# Side-chain changes in a minibinder against a Trichomonas vaginalis Apple domain-containing protein

A proline lies at the heart of this site on the Apple domain-containing protein of Trichomonas vaginalis, between a loop with accessible backbone groups and a stretch of acidic and hydrophobic side chains. A 68-residue minibinder meets this surface with two helices. All structures and binding outcomes described here are computed, and none has been measured.

Target sequence, possibly a single domain of the protein: MVSDLHHLFSAPKTLNGARSNYKFDEFPYSECIKFCKDNECQTTAPSNPDQYSCLHKSKKKWMPVKKDRGQVVRAIFYFFTVYGEKYCKLSDLGDLSTLKSWNQNYPPSDFEILRNNIVNQTQGNINPYIDDYSLVNQAF

Starting binder sequence: QSLAQQYLNKAQEYMKFEEKLAENFGPQSERVRNMAKKNIEKFKELFREGKISEETLKEGIDFIEKYL

In silico complex, binder last:
């Protein structure tokens, strides 16, 4: 169960510790203390911060890079649909309204849809929130 | 896997998800069930075209009788 969450949130090695203990949130880049891309992190704000994930100065919040936000939250919603709050609370992972906004603003890409189909062929699982991301609003 | 089997597998997974959704959040709209039905309509199209193996057809009939 917990290992399923780790698998769904797989990321470059430099980001693994952040996901296990942090809430997902959206905040201004001025509040970031660390910017990470391609398994490399820097403390200096980059000129193109939209290409980076970042750690909040509180060291308790993580903001994924924009391109990853949709798939992260659809994986979260899938997990809580299948398992409920039996293992952890959704509110411990992030604010519901923020997570729902990422689903809306970052709809599934062709790659996310392709990967969902590949997972179905090998594991017999499909994430319906990827095939119809508006389902999130019906369930949550 | 054949195309028919792919449509059937998707329908089966959607109905498994619908069961969990209803179990954990109570009765929901027909949206996930309709996603399963859309895949079964594609399955039925392939049947009408003679493009379904006997094994896959039996599995599909069992699914339709159980869920639809």
């Amino acid at each position: 169960m917990v290992s399923d969450l780790h698998h769904l949130f797989s990321a470059p090695k430099t980001l693994n510790g952040a996901r296990s203990n942090y809430k997902f949130d959206e905040f201004p880049y001025s509040e970031c203390i660390k910017f990470c891309k391609d398994n490399e992190c820097q403390t200096t704000a980059p000129s193109n911060p939209d290409q980076y994930s970042c750690l909040h100065k509180s060291k308790k919040k993580w903001m994924p890079v924009k391109k990853d936000r949709g798939q992260v939250v659809r994986a979260i919603f899938y997990f809580f649909t299948v398992y409920g709050e039996k293992y952890c609370k959704l509110s411990d992972l992030g604010d519901l309204s923020t997570l729902k906004s990422w689903n809306q603003n970052y709809p599934p890409s062709d790659f996310e849809i392709l990967r969902n189909n590949i997972v179905n062929q090998t594991q017999g699982n499909i994430n319906p929130y990827i095939d119809d991301y508006s389902l999130v609003n019906q369930a949550f | 896997q054949s195309l028919a089997q792919q449509y059937l597998n998707k329908a089966q997974e959607y109905m498994k998800f619908e069961e969990k959704l209803a179990e954990n959040f109570g009765p929901q709209s027909e949206r996930v069930r309709n996603m399963a039905k859309k895949n079964i309509e594609k399955f039925k199209e392939l049947f009408r075209e003679g493009k379904i193996s006997e094994e896959t057809l039996k599995e599909g009939i069992d699914f339709i009788e159980k869920y639809l």

The proline, target Pro128, touches Tyr14 and Phe17 on binder helix 1 and Met35 on binder helix 2. Each variant makes one change to the reference, meaning the best binder so far, and is compared with it.

## Helix 1 along the target loop and aromatic patch

The change p.Glu13Gln neutralizes a binder residue that rests against Gly124 and Ile126 in the target loop. The result is a predicted gain, and the variant becomes the reference. Gln13 keeps those contacts and adds a hydrogen bond to the Gly124 backbone. Its advantage may be that an amide can donate to a backbone carbonyl, which a carboxylate cannot.

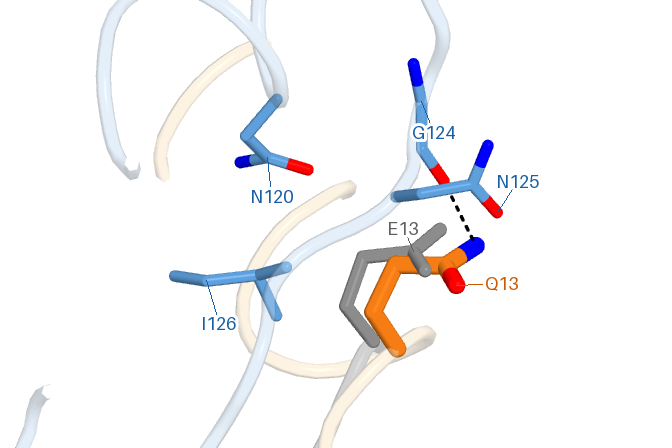
The p.Glu13Gln change, with the old side chain in gray, the new one in orange, and target Asn120, Gly124, Asn125 and Ile126 in blue. Each close-up shows one of several predicted models, with close polar atoms joined by dashes; the description keeps to bonds found in a majority of the models.

Binder Phe17 sits among target Tyr78, Thr81, Pro128 and Tyr129, and p.Phe17Leu trades its ring for a smaller aliphatic group. A predicted loss follows. The variant has no reliably modelled placement on the target, but leucine plausibly fills this partly aromatic patch less completely.

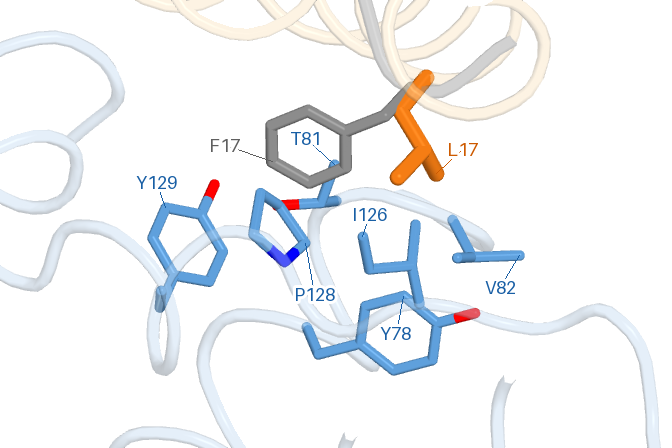
The p.Phe17Leu change beside target Tyr78, Thr81, Pro128 and Tyr129.

## Both helices at the target's C-terminal end

On binder helix 2, p.Arg31Glu reverses the charge of a residue that forms a salt bridge with target Asp132, hydrogen-bonds to Ser134 and touches Leu135 and Gln138. The predicted loss is large. No dependable complex emerges, although glutamate would be expected to turn attraction to Asp132 into repulsion.

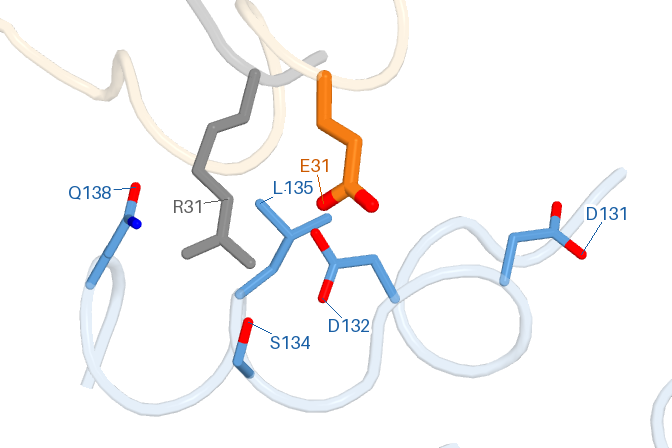
The p.Arg31Glu variant laid onto the earlier design's pose, near target Asp132, Ser134, Leu135 and Gln138.

The neighboring binder residue, Val32, leans on target Leu135, and p.Val32Glu makes it acidic. This brings a large predicted loss and leaves the binding geometry uncertain. A carboxylate pressed against leucine would probably shed water without finding a polar partner.

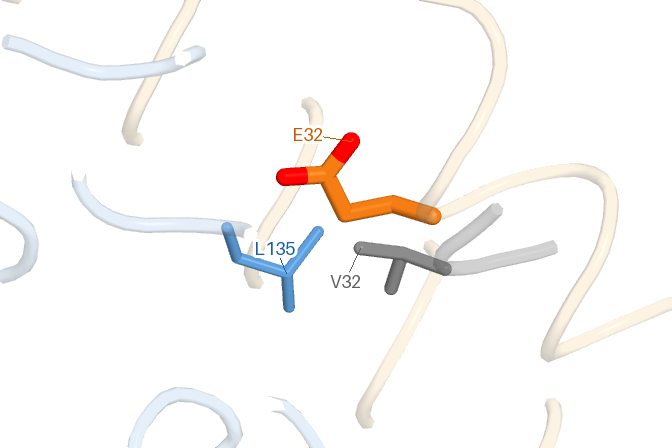
The p.Val32Glu change next to target Leu135.

In helix 1, p.Leu21Glu puts a charge where binder Leu21 meets target Thr81 and Ala139. The variant shows a large predicted loss. Its contacts cannot be assigned with confidence, but the methyl groups of threonine and alanine likely call for a nonpolar neighbor.

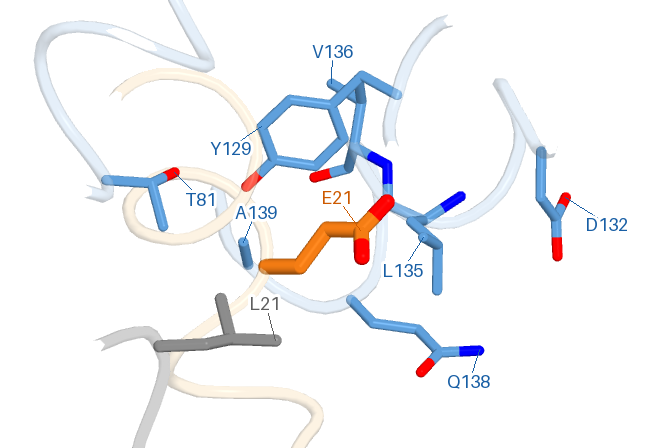
The p.Leu21Glu variant superimposed on the earlier design's pose, with target Thr81, Leu135 and Ala139.

At the same position, p.Leu21Phe offers target Thr81 and Ala139 an aromatic ring in place of leucine. The predicted gain is large, and this variant is carried forward as the reference. Phe21 retains both partners and reaches target Gln138, suggesting that a broader nonpolar side chain fills the space better. Farther along the helix, binder Lys10 and Gln13 now touch target Gln121, and Gln13 gains a hydrogen bond to its backbone while losing the one to Gly124. Binder Met35 parts from target Asp132.

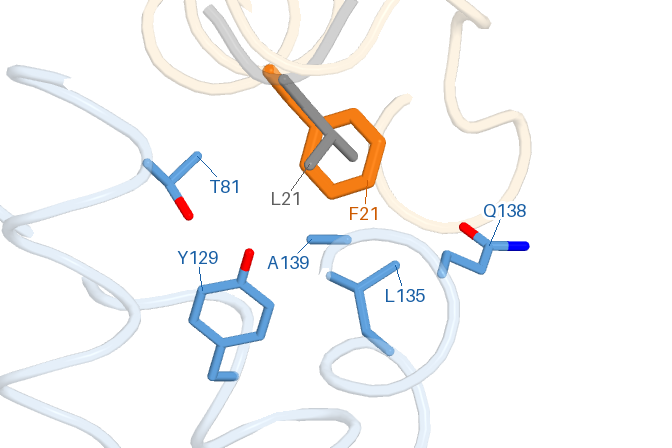
The p.Leu21Phe change among target Thr81, Tyr129, Leu135, Gln138 and Ala139.

## The ends and far side of helix 1

Near the binder's N terminus, Gln6 only grazes target Gln121, and p.Gln6Tyr installs a bulkier side chain there. A predicted gain makes this variant the reference, with Gln13 and Phe21 retained. Tyr6 lies against Gln121 and hydrogen-bonds to the backbone of target Asn117. A ring tipped with a hydroxyl appears to have the reach and polarity to engage this edge of the site.

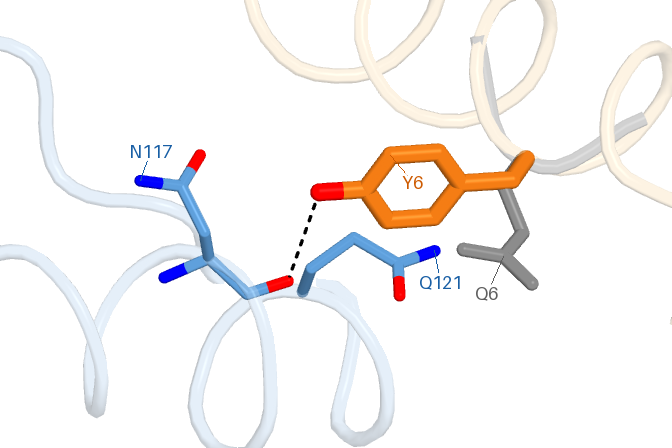
The p.Gln6Tyr change with target Asn117 and Gln121.

Binder Met15 has no persistent contact with the target, and p.Met15Lys gives it a positive charge. The outcome is a large predicted loss. Lys15 also lacks a steady partner, yet the interface shifts. Binder Tyr6 lets go of target Asn117 and Gln121, binder Lys10 exchanges its bond to Asn117 for a salt bridge with target Asp131, and binder Gln13 picks up target Asn120 and Asn125. The effect seems indirect, perhaps because methionine supports the binder's own fold.

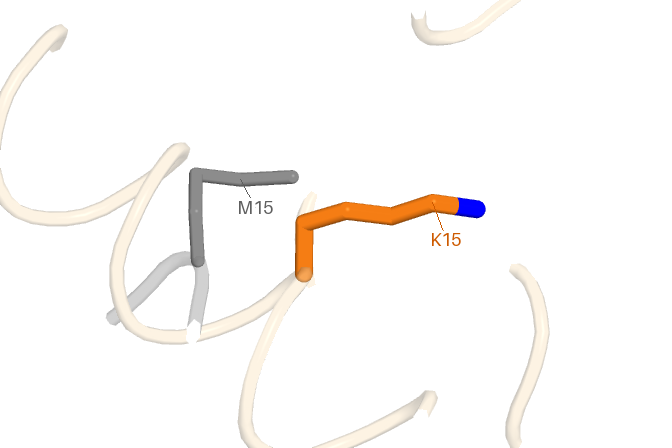
The p.Met15Lys change, with no target residue near enough to be drawn.

At the other end of the helix, p.Phe25Tyr adds a hydroxyl to a binder ring that contacts target Thr81, Ala139 and Phe140. A large loss is predicted. Tyr25 stays on Phe140 but leaves Thr81 and Ala139 for target Phe80, bonding to its backbone, while binder Asn24 meets target Gly84. Binder Tyr6 loses its bond to target Asn117, and binder Lys10 comes away from target Gln121 and Ile126. Making room for the hydroxyl may therefore unseat the whole helix.

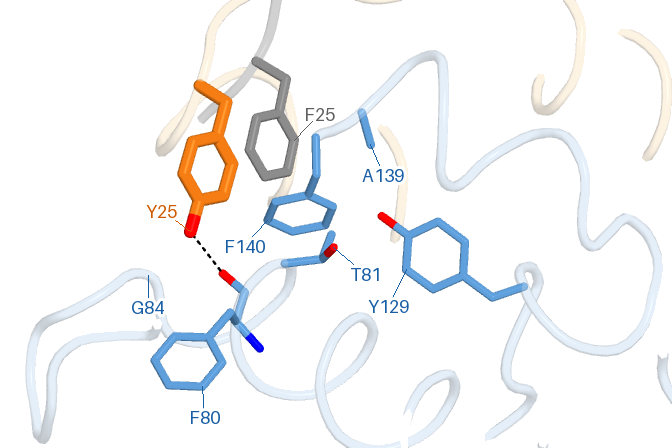
The p.Phe25Tyr change near target Phe80, Thr81, Ala139 and Phe140.

## Binder position 13 and the loop backbone

In the reference, binder Gln13 hydrogen-bonds to the backbone of target Gln121, Asn125 and Ile126, and nestles against Gln121, Gly124 and Ile126. Removing its amide with p.Gln13Leu produces a predicted loss. Leu13 touches target Val119, Gly124, Asn125 and Ile126, while binder Tyr6 and Lys10 separate from Gln121. Nonpolar contact apparently does not make up for the missing backbone bonds.

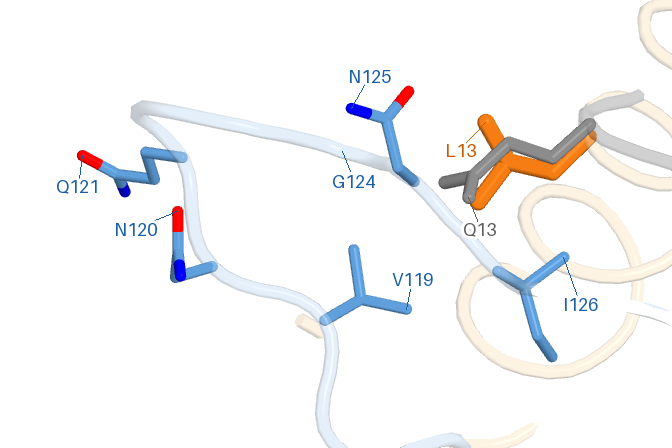
The p.Gln13Leu change beside target Val119, Gly124, Asn125 and Ile126.

With p.Gln13Tyr, a phenol replaces the same loop-binding amide. This variant incurs a large predicted loss. Tyr13 lies along the loop but directs its hydrogen bond to target Tyr78. Binder Phe17 gains target Val82, whereas binder Lys10 and Tyr14 no longer rest on target Gln121 and Asp131, respectively. The ring is probably too long and rigid to present its hydroxyl to the loop backbone.

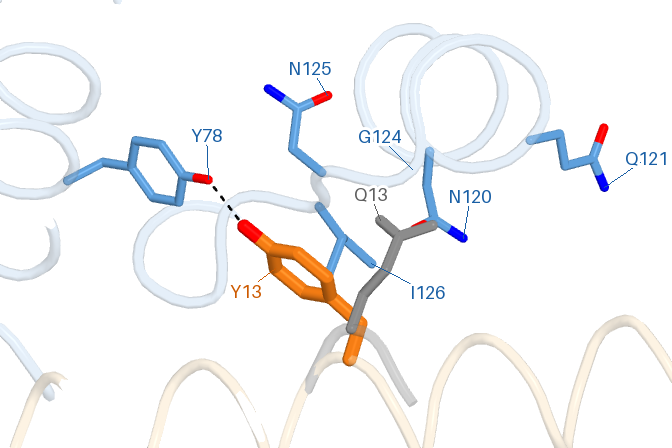
The p.Gln13Tyr change with target Tyr78, Gly124, Asn125 and Ile126.

The change p.Gln13Thr sets a short, branched polar side chain where glutamine spans the loop. Here too the predicted loss is large. Thr13 bonds to target Asn120 and the Gly124 backbone and touches Asn125 and Ile126. Binder Met35 regains target Asp132, but binder Tyr6 loses its bond to target Asn117, and binder Lys10 leaves target Gln121 and Ile126. Together, the variants at position 13 suggest that glutamine's length matters as well as its ability to donate hydrogen bonds.

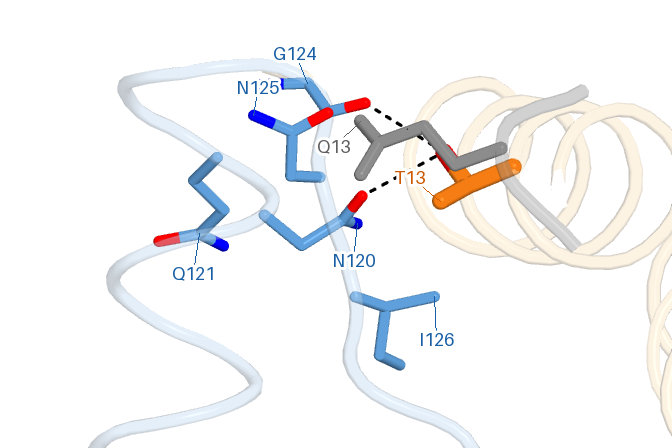
The p.Gln13Thr change near target Asn120, Gly124, Asn125 and Ile126.

## Charged side chains along the polar rim

The change p.Arg31Glu recurs in the present reference, where binder Arg31 pairs with target Asp132, bonds to Ser134 and touches Leu135. It gives a predicted loss, milder than in the earlier background. Glu31 keeps Leu135 and hydrogen-bonds to target Gln138, but it sits against the negative charge of Asp132. Both results are consistent with a preference for a positive side chain here.

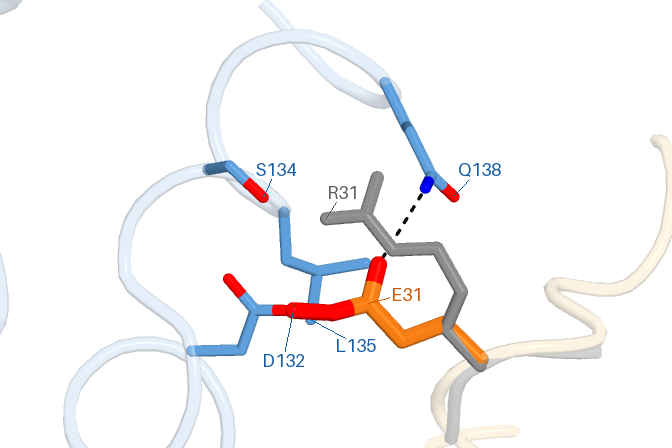
The p.Arg31Glu change beside target Asp132, Ser134, Leu135 and Gln138.

Binder Lys10 hydrogen-bonds to target Asn117 and stretches across Gln121 and Ile126. Shortening it with p.Lys10Thr leads to a predicted loss. Thr10 bonds to target Asn120 instead, and binder Tyr6 also loses its bond to Asn117. Binder Gln13 moves from target Gln121 to the Gly124 backbone, and binder Phe21 gains target Tyr129. Lysine's long chain may help hold its neighbors in register with the target.

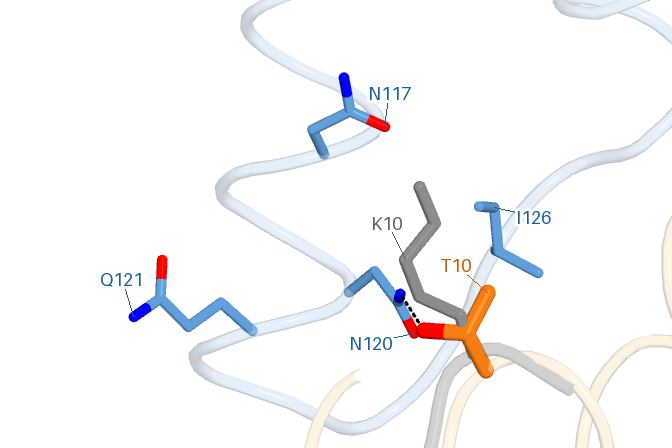
The p.Lys10Thr change with target Asn117, Asn120, Gln121 and Ile126.

## The aromatic face of helix 1 and its edge

The change p.Phe17Ile places a β-branched side chain where the binder's ring meets target Tyr78, Thr81, Pro128 and Tyr129. A large predicted loss results, with no trustworthy bound arrangement. Like leucine, isoleucine lacks a flat aromatic face, and branching close to the backbone may make its fit poorer still.

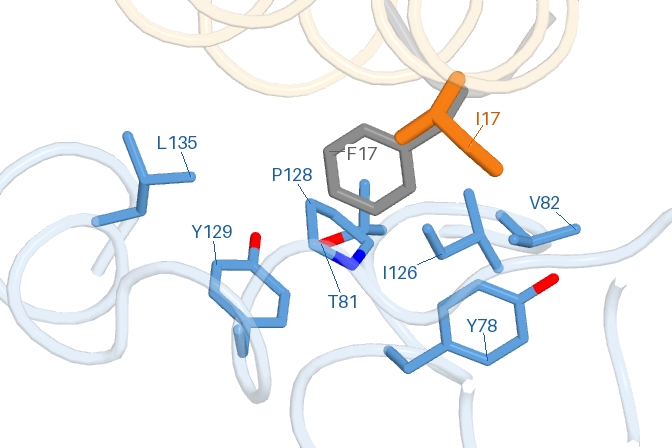
The p.Phe17Ile change among target Tyr78, Thr81, Pro128 and Tyr129.

Binder Tyr14 covers target Ile126, Pro128 and Asp131 and hydrogen-bonds to the aspartate. Exchanging it for a flexible amide in p.Tyr14Gln causes a large predicted loss. Gln14 merely brushes Ile126 and Asp131. Binder Val32 also loses target Leu135, although binder Phe21 gains target Tyr129. Tyrosine likely suits this spot because its ring covers nonpolar surface while its hydroxyl reaches the acid.

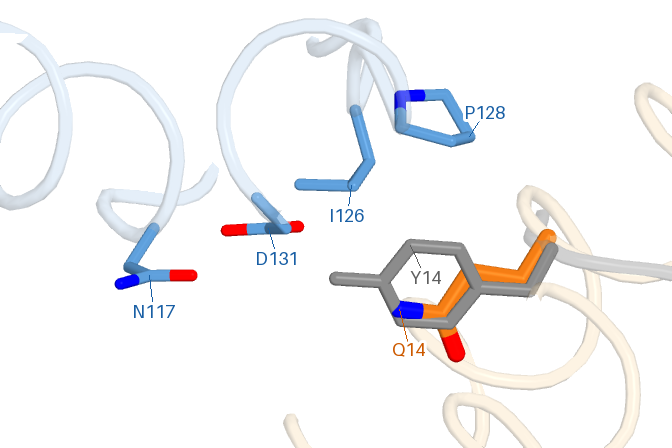
The p.Tyr14Gln change next to target Ile126, Pro128 and Asp131.

Binder Asn24 hydrogen-bonds to the backbone of target Thr81, and p.Asn24His replaces its amide with an imidazole. Predicted binding is essentially unchanged, so the reference keeps asparagine. His24 preserves the bond and adds contact with target Tyr83 and Gly84, which seems to contribute little at this edge.

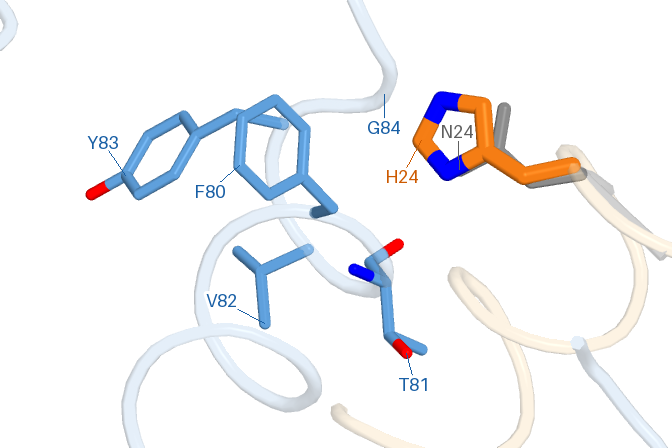
The p.Asn24His change near target Thr81, Tyr83 and Gly84.

In p.Phe17Tyr, the binder ring facing target Tyr78, Thr81, Pro128 and Tyr129 acquires a hydroxyl. The prediction is a large loss, and the complex is too uncertain for its contacts to be read. Alongside leucine and isoleucine, this result suggests a space that fits a phenyl ring but cannot accept an added polar tip.

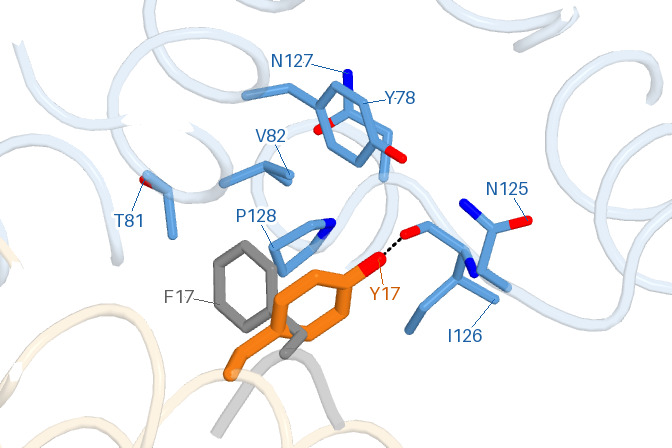
The p.Phe17Tyr change beside target Tyr78, Thr81, Ile126 and Pro128.

The change p.Phe25Leu reduces the binder side chain lying against target Thr81, Ala139 and Phe140 while keeping it nonpolar. It carries a large predicted loss and yields no well-defined binding mode. Since tyrosine is also disfavored here, the position probably needs the breadth of a ring without a hydroxyl.

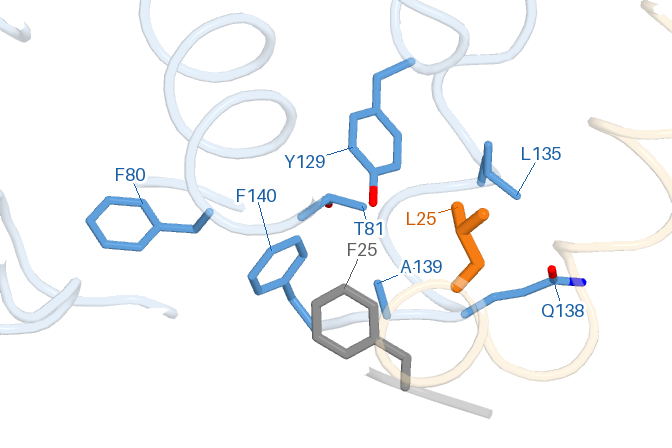
The p.Phe25Leu variant overlaid on the earlier design's pose, with target Phe80, Thr81, Ala139 and Phe140.

## The interface as a whole

The best design combines p.Gln6Tyr, p.Glu13Gln and p.Leu21Phe. It shows a large predicted gain over the starting binder, and its interface is modelled with confidence.

Final binder sequence: QSLAQYYLNKAQQYMKFEEKFAENFGPQSERVRNMAKKNIEKFKELFREGKISEETLKEGIDFIEKYL

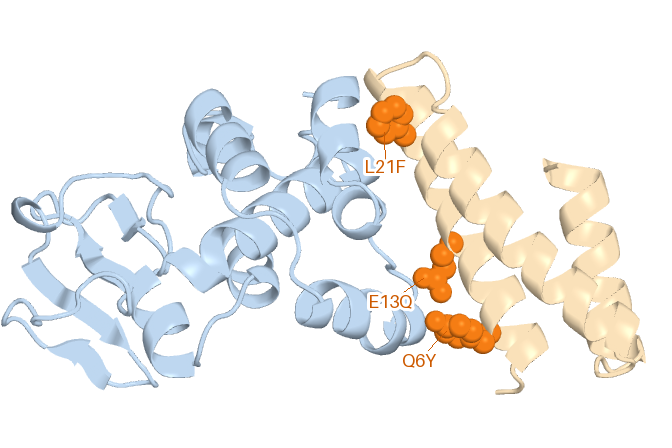
The whole final complex, with the target in pale blue, the binder in pale orange, and the changed side chains Tyr6, Gln13 and Phe21 as orange spheres.

The predictions favor a binder that lays a row of aromatic side chains across this target. Phenylalanine is preferred at position 17 against target Tyr78, Pro128 and Tyr129, and at positions 21 and 25 around target Thr81 and Ala139. Tyrosine suits positions 6 and 14, where it can both cover surface and hydrogen-bond, to the target's Asn117 backbone and to Asp131, respectively.

Around that row, the predictions favor glutamine at binder position 13 for the target's loop backbone, lysine at 10 for target Asn117 and Gln121, arginine at 31 opposite target Asp132, and valine at 32 against target Leu135. Position 24 accepts either asparagine or histidine. They disfavor glutamate at 21, 31 or 32, aliphatic or hydroxyl-bearing replacements at 17 and 25, and the smaller polar side chains tried at 10, 13 and 14. They also weigh against leucine or tyrosine at 13, and against lysine in place of binder Met15, even though that residue makes no steady contact with the target.